# Mutating a minibinder against a PemK-like protein

The target was a PemK-like protein from *Mucilaginibacter angelicae*.

Target sequence: MPYQRGDVIELPFLIPGKNKTEVHPAIIISNDMVYENEGIYICVMVTHSDLHEYFAFDLTPDMFVSSRNIPEGKTKAHLIAYVLENQIISNSNTKKNKMKAVYVDKLVHFISDTVLLED

Starting minibinder sequence: DELRAAFRKAYEFARERKPGLMTDEQFEDLADIYLPKGMSAEEFAEVLSHQAQQQGGEDFYEDWLRSQ

Here is the predicted structure of the unmutated complex.
Amino acid sequence: MPYQRGDVIELPFLIPGKNKTEVHPAIIISNDMVYENEGIYICVMVTHSDLHEYFAFDLTPDMFVSSRNIPEGKTKAHLIAYVLENQIISNSNTKKNKMKAVYVDKLVHFISDTVLLED
Amino acid sequence: DELRAAFRKAYEFARERKPGLMTDEQFEDLADIYLPKGMSAEEFAEVLSHQAQQQGGEDFYEDWLRSQ
Repeated sequence: MPYQRGDVIELPFLIPGKNKTEVHPAIIISNDMVYENEGIYICVMVTHSDLHEYFAFDLTPDMFVSSRNIPEGKTKAHLIAYVLENQIISNSNTKKNKMKAVYVDKLVHFISDTVLLED
Repeated sequence: DELRAAFRKAYEFARERKPGLMTDEQFEDLADIYLPKGMSAEEFAEVLSHQAQQQGGEDFYEDWLRSQ
């Protein structure tokens, strides 16, 4: 399995209403069972956009295992995608980073509370 | 170049099966991203089939392989 839960990856996104493709960081939130059974990763997009601040989960350096290559922006909890392994752009060992497991848990709870659960 | 032409063939195949999958400029952007990373046309066709399925289209990847 080439990627793990918490890994910071880069993906091209087809932005609605735009004619161009944009590359954004994303954080893998899916566990090994998803990859082992379906060959995909579920991830949440990181963006600089201030739109939809209600869905923003702020990123801080202490959430990541490396002080280098910290993704810039905020996660947007409602921007969830499932992707094939070969769609993932980032492959450099010197540019790898990972969100610590405890913070991935907090991000998953934020998604649940903000996007998926009612009331 | 020859690699990009192969990507374009895959894109044209995908466009016939899922009109509006992406714009021509979005295709060119994806090719600019994936060609330098060494993606093959077969891998690109799989990516296109995956994206078409996400938009409610059908999985055409096996059809692409047979047409090659």

All structures and binding outcomes here were predictions drawn from computer models of the interface, not measurements.

## Step 1: p.Thr23Leu and p.Glu25Ile

We began with p.Thr23Leu and p.Glu25Ile, which together were predicted to bind more weakly than the starting design. The binder's Thr23, in a loop, had hydrogen-bonded to the backbone of target Asn19, while Glu25, in helix 2, had rested against target Asn19 and Lys20. The variant could not be placed reliably, but two hydrocarbon side chains plausibly suited this polar patch poorly. The starting design remained the current lead.

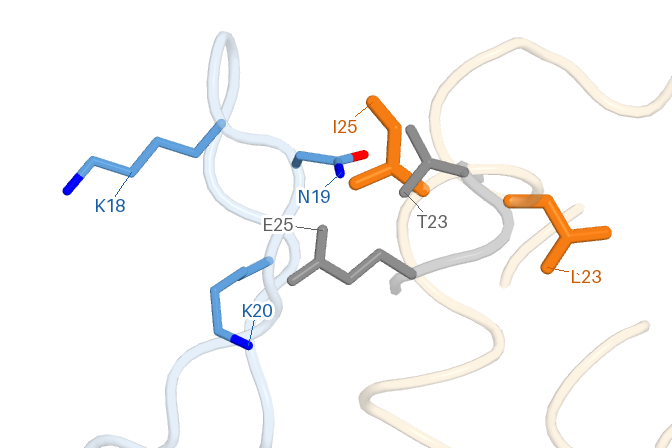
The mutations p.Thr23Leu and p.Glu25Ile, laid onto the earlier pose near target Lys18, Asn19 and Lys20, with old side chains gray, new ones orange and target residues blue. Throughout, dashed lines are the polar contacts of just the one model drawn; some don't hold up in repeat predictions, and the text doesn't count them.

## Step 2: p.Thr23Ser and p.His50Met

Next came p.Thr23Ser and p.His50Met, expected to reduce affinity. The binder's His50, in helix 3, had touched target Tyr82 and Leu84 and hydrogen-bonded to Gln87 and the Tyr82 backbone. Serine kept threonine's hydroxyl, whereas methionine gave up both the ring and its hydrogen-bonding nitrogens. That may have been the greater loss, but the pose was uncertain, and we set both mutations aside.

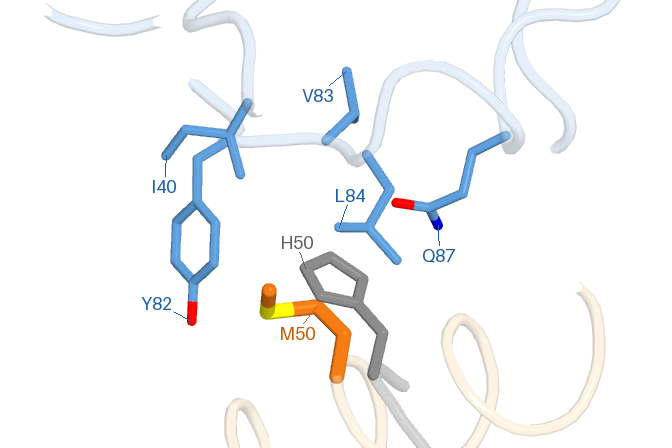
The p.His50Met mutation beside target Ile40, Tyr82, Val83, Leu84 and Gln87.

## Step 3: p.Asp29Gln, p.Glu46Arg and p.Gln54Phe

With p.Asp29Gln, p.Glu46Arg and p.Gln54Phe, the binder was predicted to bind far worse. Asp29 had formed a salt bridge with target Lys20 and a hydrogen bond to the target's Thr21 backbone. Glu46 had lain against target Leu84, and Gln54 had hydrogen-bonded to the backbone of target Tyr82. The mutations removed one charge, reversed another and took away a polar amide. No dependable pose emerged to tell these effects apart, and none was kept.

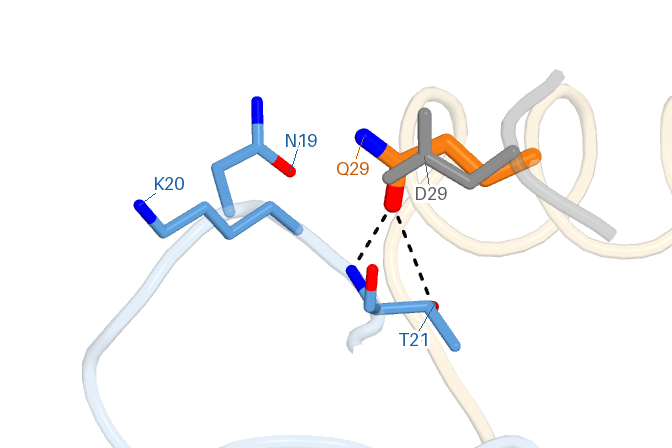
The p.Asp29Gln mutation near target Asn19, Lys20 and Thr21.

## Step 4: p.Val47Ala and p.Gln51Arg

The pair p.Val47Ala and p.Gln51Arg was predicted to bind worse and was dropped. In helix 3, Val47 had touched target Gln87, and Gln51 had touched target Leu14. Alanine may have left a gap, or arginine may have been awkward beside a leucine. Without a trustworthy pose, both remained guesses.

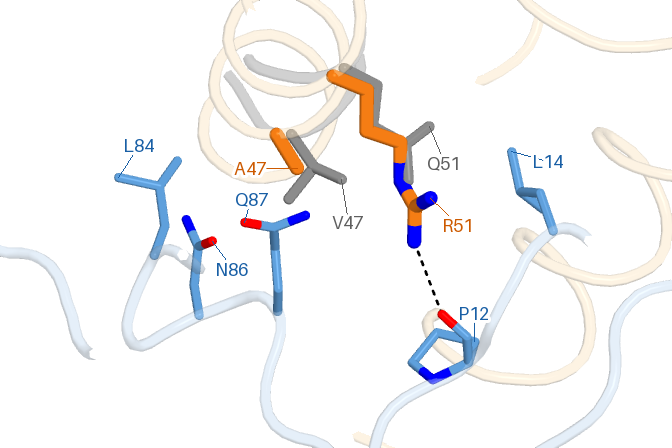
The mutations p.Val47Ala and p.Gln51Arg with target Pro12, Leu14, Leu84, Asn86 and Gln87.

## Step 5: p.Glu43Gln, p.Val47Ile and p.His50Tyr

Combining p.Glu43Gln, p.Val47Ile and p.His50Tyr left predicted affinity about the same. Gln43, like the glutamate, only grazed target Asn86. Ile47 reached target Asn86 as well as Gln87. Tyr50 added target Val83 to its neighbours but lacked the histidine's hydrogen bonds, and the binder's Gln26 lost a backbone hydrogen bond to target Asn19. Gains and losses may have cancelled, and the current lead stood.

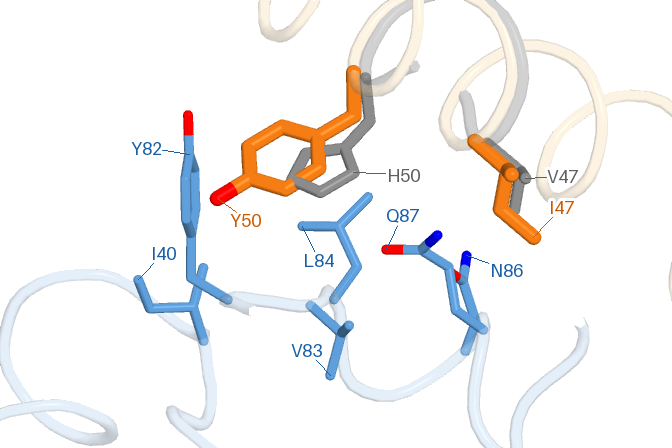
The mutations p.His50Tyr and p.Val47Ile beside target Ile40, Tyr82, Val83, Leu84, Asn86 and Gln87.

## Step 6: p.Lys37Glu and p.His50Phe

The variant carrying p.Lys37Glu and p.His50Phe was predicted to bind more tightly. In helix 2, Lys37 had simply leaned on target Ile89. Glu37 kept that contact, reached target Asn91 and hydrogen-bonded to the side chain and backbone of target Ser90. Phe50 gave up the histidine's hydrogen bonds but nestled among target Ile40, Tyr82, Val83, Leu84 and Gln87.

Elsewhere, Gln26 exchanged its backbone bond with target Asn19 for a bond to the target's Lys20 backbone, and Glu46 drew away from target Leu84. Both mutations made chemical sense: a carboxylate accepts hydrogen bonds from hydroxyls and backbone amides, and a nonpolar ring suits a largely hydrophobic patch. Neither could claim the gain alone, and both entered the current lead.

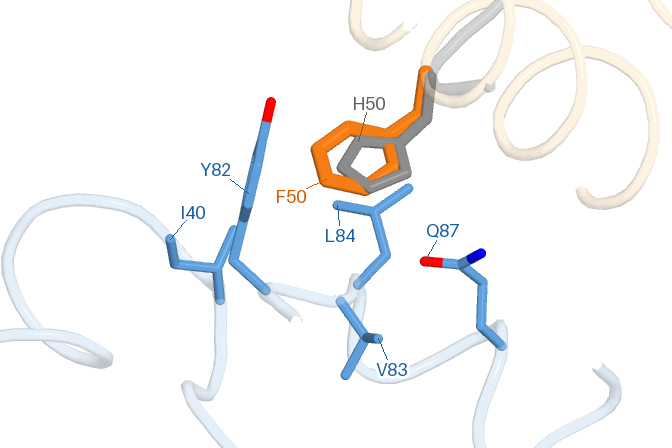
The p.His50Phe mutation among target Ile40, Tyr82, Val83, Leu84 and Gln87.

## Step 7: p.Gln51Glu and p.Asp63Glu

We then tried p.Gln51Glu and p.Asp63Glu, which were expected to reduce affinity sharply. Gln51 now only brushed target Gln87, whereas Glu51 lay against target Leu14. Position 63, in helix 4, made no lasting contact either way. Thr23 gained a bond to the backbone of target Asn19, while Gln26 lost its bond to that of Lys20. A charge beside leucine may have been costly, although the contacts hardly explained so large a drop. We kept neither mutation.

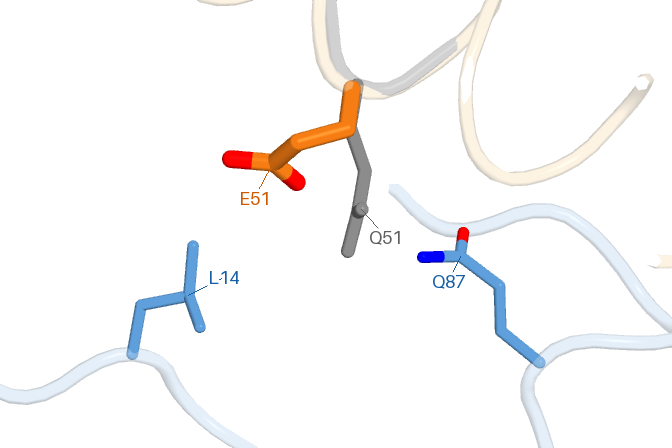
The p.Gln51Glu mutation near target Leu14 and Gln87.

## Step 8: p.Glu25Arg and p.Met39Phe

Introducing p.Glu25Arg and p.Met39Phe gave a binder predicted to bind much more weakly, so the current lead stayed. Glu25 had touched target Asn19, and the loop residue Met39 had skimmed target Asn86. The variant's placement was unresolved. Arginine may have been repelled by the target's nearby Lys20, or the rigid phenylalanine may have disturbed the binder's loop.

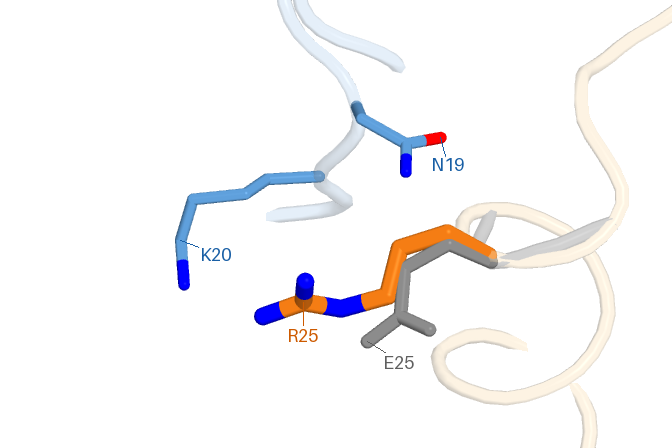
The p.Glu25Arg mutation, laid onto the earlier pose near target Asn19 and Lys20.

## Step 9: p.Val47Ile and p.Trp64Tyr

Together, p.Val47Ile and p.Trp64Tyr were expected to enhance affinity. Ile47 touched target Asn86 and Gln87, just as valine did in the current lead, and position 64 stayed clear of the target. Isoleucine's extra carbon may have improved the fit, or tyrosine may have acted within the binder; the contacts did not say. Both were carried forward.

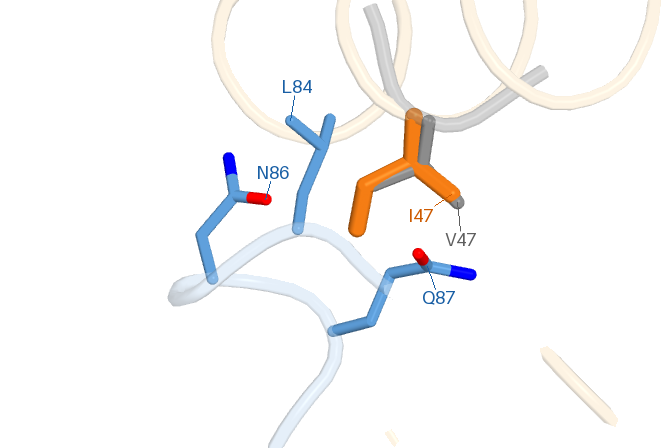
The p.Val47Ile mutation beside target Leu84, Asn86 and Gln87.

## Step 10: p.Glu43Thr and p.Glu58Arg

With p.Glu43Thr and p.Glu58Arg, predicted binding was essentially unchanged. Thr43 settled against target Asn86, which the glutamate had only grazed, and loop position 58 had no persistent contact before or after. A closer contact did not by itself guarantee a predicted gain, and we retained the current lead.

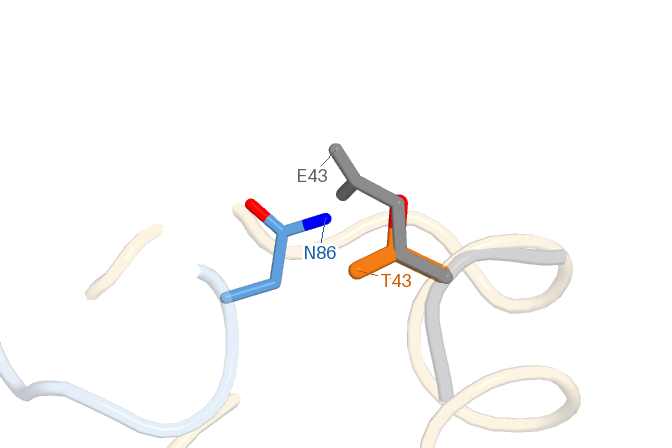
The p.Glu43Thr mutation next to target Asn86.

## Step 11: p.Asp29Lys, p.Glu43Gln and p.Glu46Gln

The combination of p.Asp29Lys, p.Glu43Gln and p.Glu46Gln was predicted to bind far worse and was discarded. Asp29 had hydrogen-bonded to the backbone of target Thr21, while the two glutamates had made only glancing contacts around target Asn86. No reliable pose was found. Since Gln43 had appeared in step 5 without a net penalty, a likelier suspect was Lys29, which could not accept a hydrogen bond and brought positive charge near target Lys20.

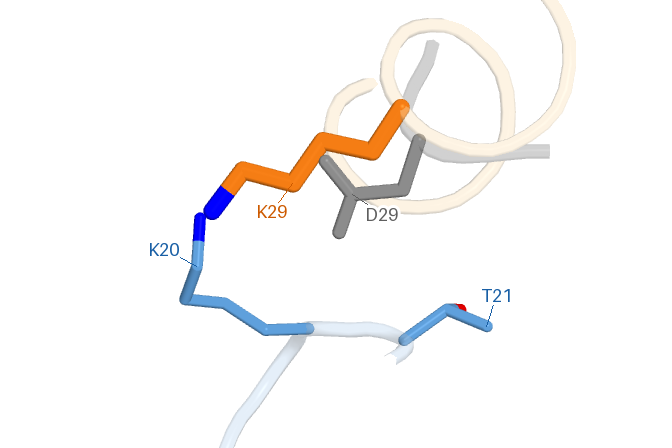
The p.Asp29Lys mutation, laid onto the earlier pose near target Lys20 and Thr21.

## Step 12: p.Leu30Tyr and p.Phe50Leu

Pairing p.Leu30Tyr with p.Phe50Leu was expected to reduce affinity greatly. Leu30, in helix 2, had fitted against target Pro12 and Thr21, and Phe50 had covered the target's patch from Ile40 to Tyr82 and Leu84. Tyrosine may have been too large for the first site, or leucine too small for the second. The model could not settle on a pose, and both mutations were dropped.

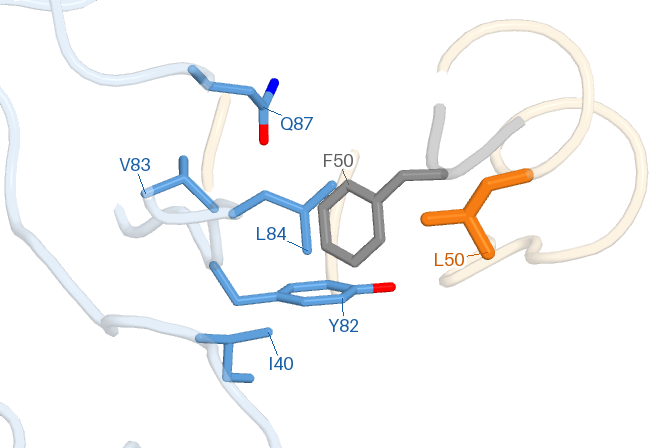
The p.Phe50Leu mutation, laid onto the earlier pose among target Ile40, Tyr82, Val83, Leu84 and Gln87.

## Step 13: p.Leu30Tyr and p.Glu46Leu

When p.Leu30Tyr was joined by p.Glu46Leu, the binder was again predicted to bind much more weakly. Tyr30 kept target Pro12 and Thr21 and added Leu14, while Leu46 pressed against target Leu84, which the glutamate had only brushed. These added contacts did not explain the loss. Tyr30 was common to this step and the previous one, hinting at crowding, though it was never tested alone. The current lead was unchanged.

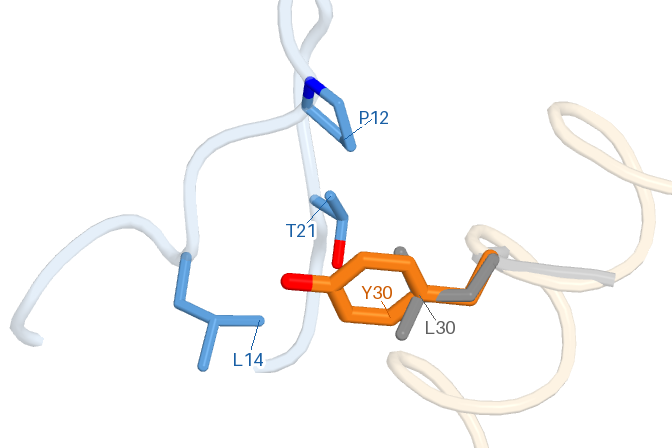
The p.Leu30Tyr mutation beside target Pro12, Leu14 and Thr21.

## Step 14: p.Ile47Val and p.Phe50Tyr

Making p.Ile47Val and p.Phe50Tyr produced a variant predicted to bind far worse. Val47 kept target Gln87 but lost Asn86. Tyr50 kept target Tyr82, Val83 and Leu84 but lost Ile40 and Gln87. Its contacts matched those in step 5, suggesting that the hydroxyl prevented the ring from seating as phenylalanine did. The shorter valine may also have contributed, and we kept Ile47 and Phe50.

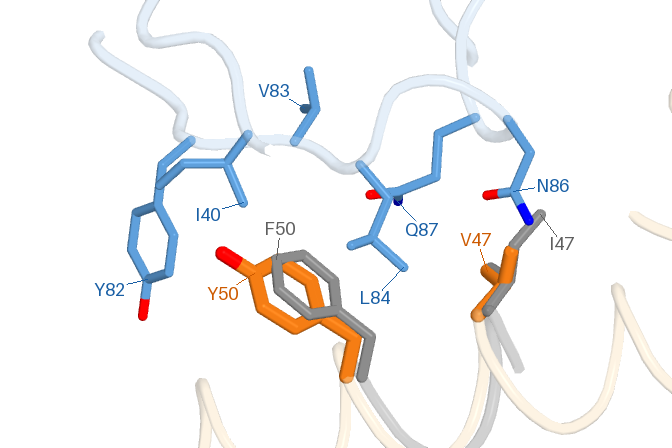
The mutations p.Phe50Tyr and p.Ile47Val with target Ile40, Tyr82, Val83, Leu84, Asn86 and Gln87.

## Step 15: p.Glu37Arg and p.Gln54Phe

For p.Glu37Arg with p.Gln54Phe, the expectation was a steep reduction in affinity. Glu37 had hydrogen-bonded to the target's Ser90 side chain and its Ser90 and Asn91 backbone, and Gln54 to the target's Tyr82 backbone. The new pose was uncertain, but arginine could not replace a hydrogen-bond acceptor, and phenylalanine's side chain could not replace an amide. As in step 3, the variant bearing Phe54 was set aside.

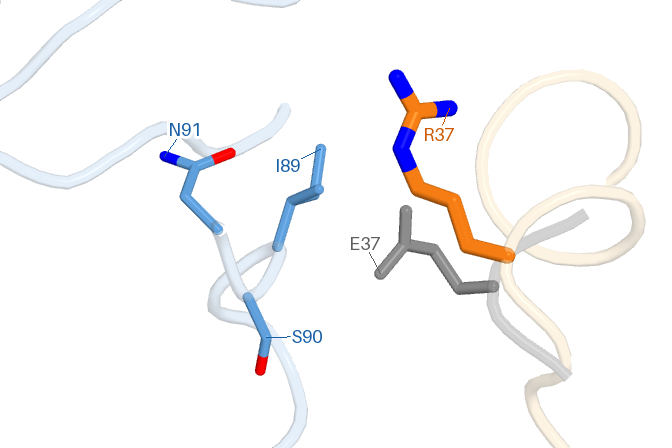
The p.Glu37Arg mutation near target Ile89, Ser90 and Asn91.

## Step 16: p.Glu37Leu and p.Glu43Tyr

The mutations p.Glu37Leu and p.Glu43Tyr were predicted to make the binder bind far more weakly. Leucine might have suited target Ile89, but it had no way to maintain the glutamate's bonds to target Ser90 and Asn91. Tyrosine also added bulk near target Asn86. With no convincing pose, either explanation remained possible, and neither mutation was adopted.

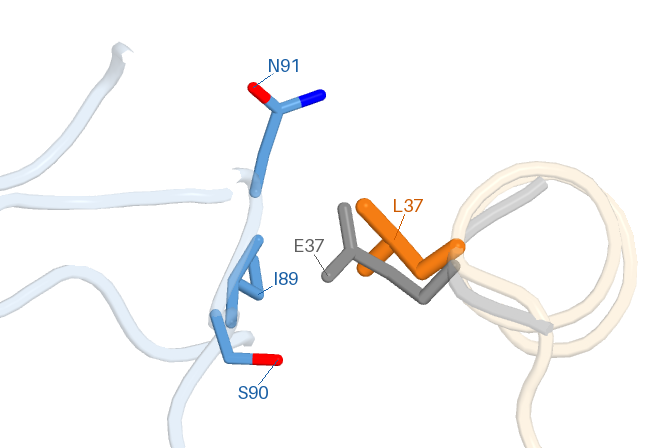
The p.Glu37Leu mutation, laid onto the earlier pose near target Ile89, Ser90 and Asn91.

## Step 17: p.Arg15Lys, p.Pro36Lys and p.Glu43Thr

With p.Arg15Lys, p.Pro36Lys and p.Glu43Thr in place, the binder was predicted to bind better. Thr43 again moved into contact with target Asn86, and the binder's Ile33 gained a contact with target Pro12. Positions 15 and 36 did not engage the target before or after. Because Thr43 had brought no net gain in step 10, an indirect effect was plausible, such as helix 2 settling differently without its proline. All three mutations joined the current lead.

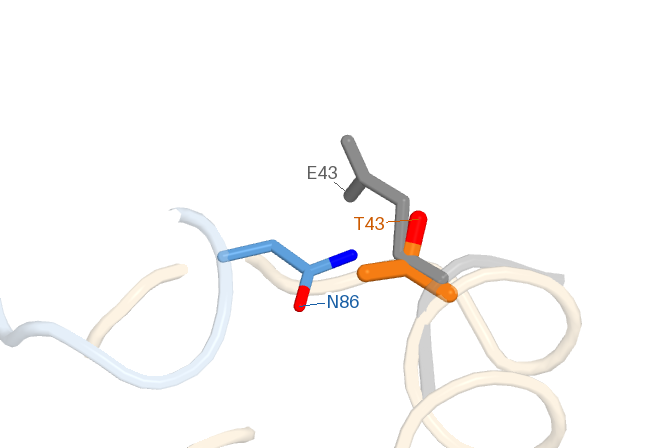
The p.Glu43Thr mutation beside target Asn86.

## Step 18: p.Glu25Tyr and p.Ile47Tyr

Two tyrosines, p.Glu25Tyr and p.Ile47Tyr, were expected to reduce affinity substantially. Glu25 had hydrogen-bonded to target Asn19, and Ile47 had fitted against target Asn86 and Gln87. The variant had no well-defined pose. Losing the carboxylate or crowding the space at position 47 could each have been responsible, and we kept the current lead.

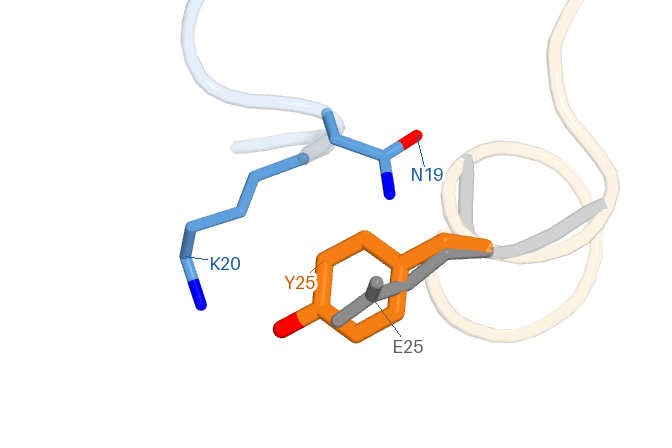
The p.Glu25Tyr mutation, laid onto the earlier pose near target Asn19 and Lys20.

## Step 19: p.Glu25Met and p.Gln26Leu

The variant with p.Glu25Met and p.Gln26Leu was predicted to bind much worse and was not kept. Besides Glu25's bond to target Asn19, Gln26 had touched target Leu14, Asn19 and Lys20, with its backbone bonded to target Thr21. Leucine could in principle have preserved that backbone bond, but the pose was unreliable. As in step 1, nonpolar side chains probably made poor partners for this polar stretch.

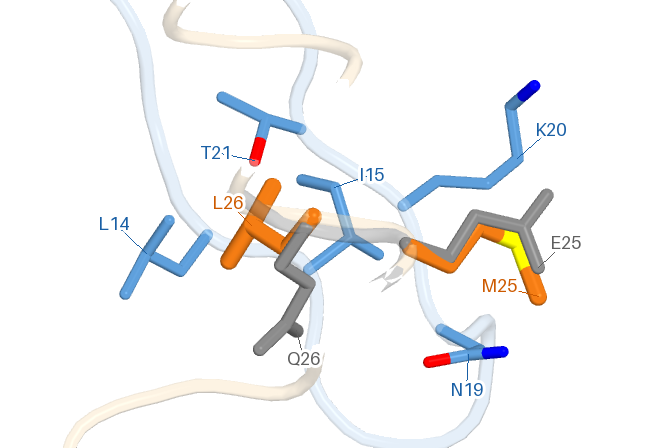
The mutations p.Gln26Leu and p.Glu25Met, laid onto the earlier pose near target Leu14, Ile15, Asn19, Lys20 and Thr21.

## The final design

The best design was the one from step 17, which had a confidently modelled interface and was predicted to bind far more tightly than the start. It carried p.Arg15Lys, p.Pro36Lys, p.Lys37Glu, p.Glu43Thr, p.Val47Ile, p.His50Phe and p.Trp64Tyr.

Final sequence: DELRAAFRKAYEFAKERKPGLMTDEQFEDLADIYLKEGMSAETFAEILSFQAQQQGGEDFYEDYLRSQ

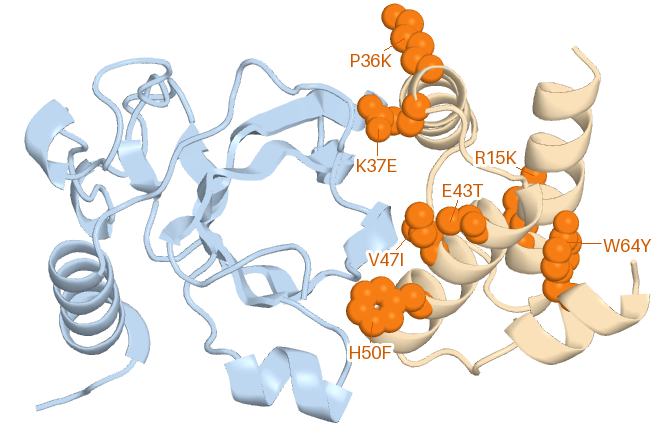
The whole final complex, with the target pale blue, the binder pale orange and side chains that differ from the start as orange spheres.

## What the target wanted

The predictions favored a nonpolar centre with polar edges, although every mutation was judged in combination with others. In the binder's helix 3, they favored phenylalanine at 50 against target Ile40, Tyr82, Val83, Leu84 and Gln87, and isoleucine at 47 against target Asn86 and Gln87. In helix 2, Leu30, Ile33 and Tyr34 gathered around target Pro12, with Tyr34 also bonded to the target's Gln87 backbone.

At one edge, they favored glutamate at 37 to accept hydrogen bonds from target Ser90 and Asn91. At another, the binder's Thr23, Glu25, Gln26 and Asp29 supplied polar partners for the target's Asn19 to Thr21 stretch. Gln54 bonded to the backbone of target Tyr82, while Thr43 and Glu46 met target Asn86.

The predictions argued against variants with positive charge at binder positions 25, 29 or 37, nonpolar replacements at the polar edges, tyrosine at 30 or 47, or a swap of Phe50 for leucine or tyrosine.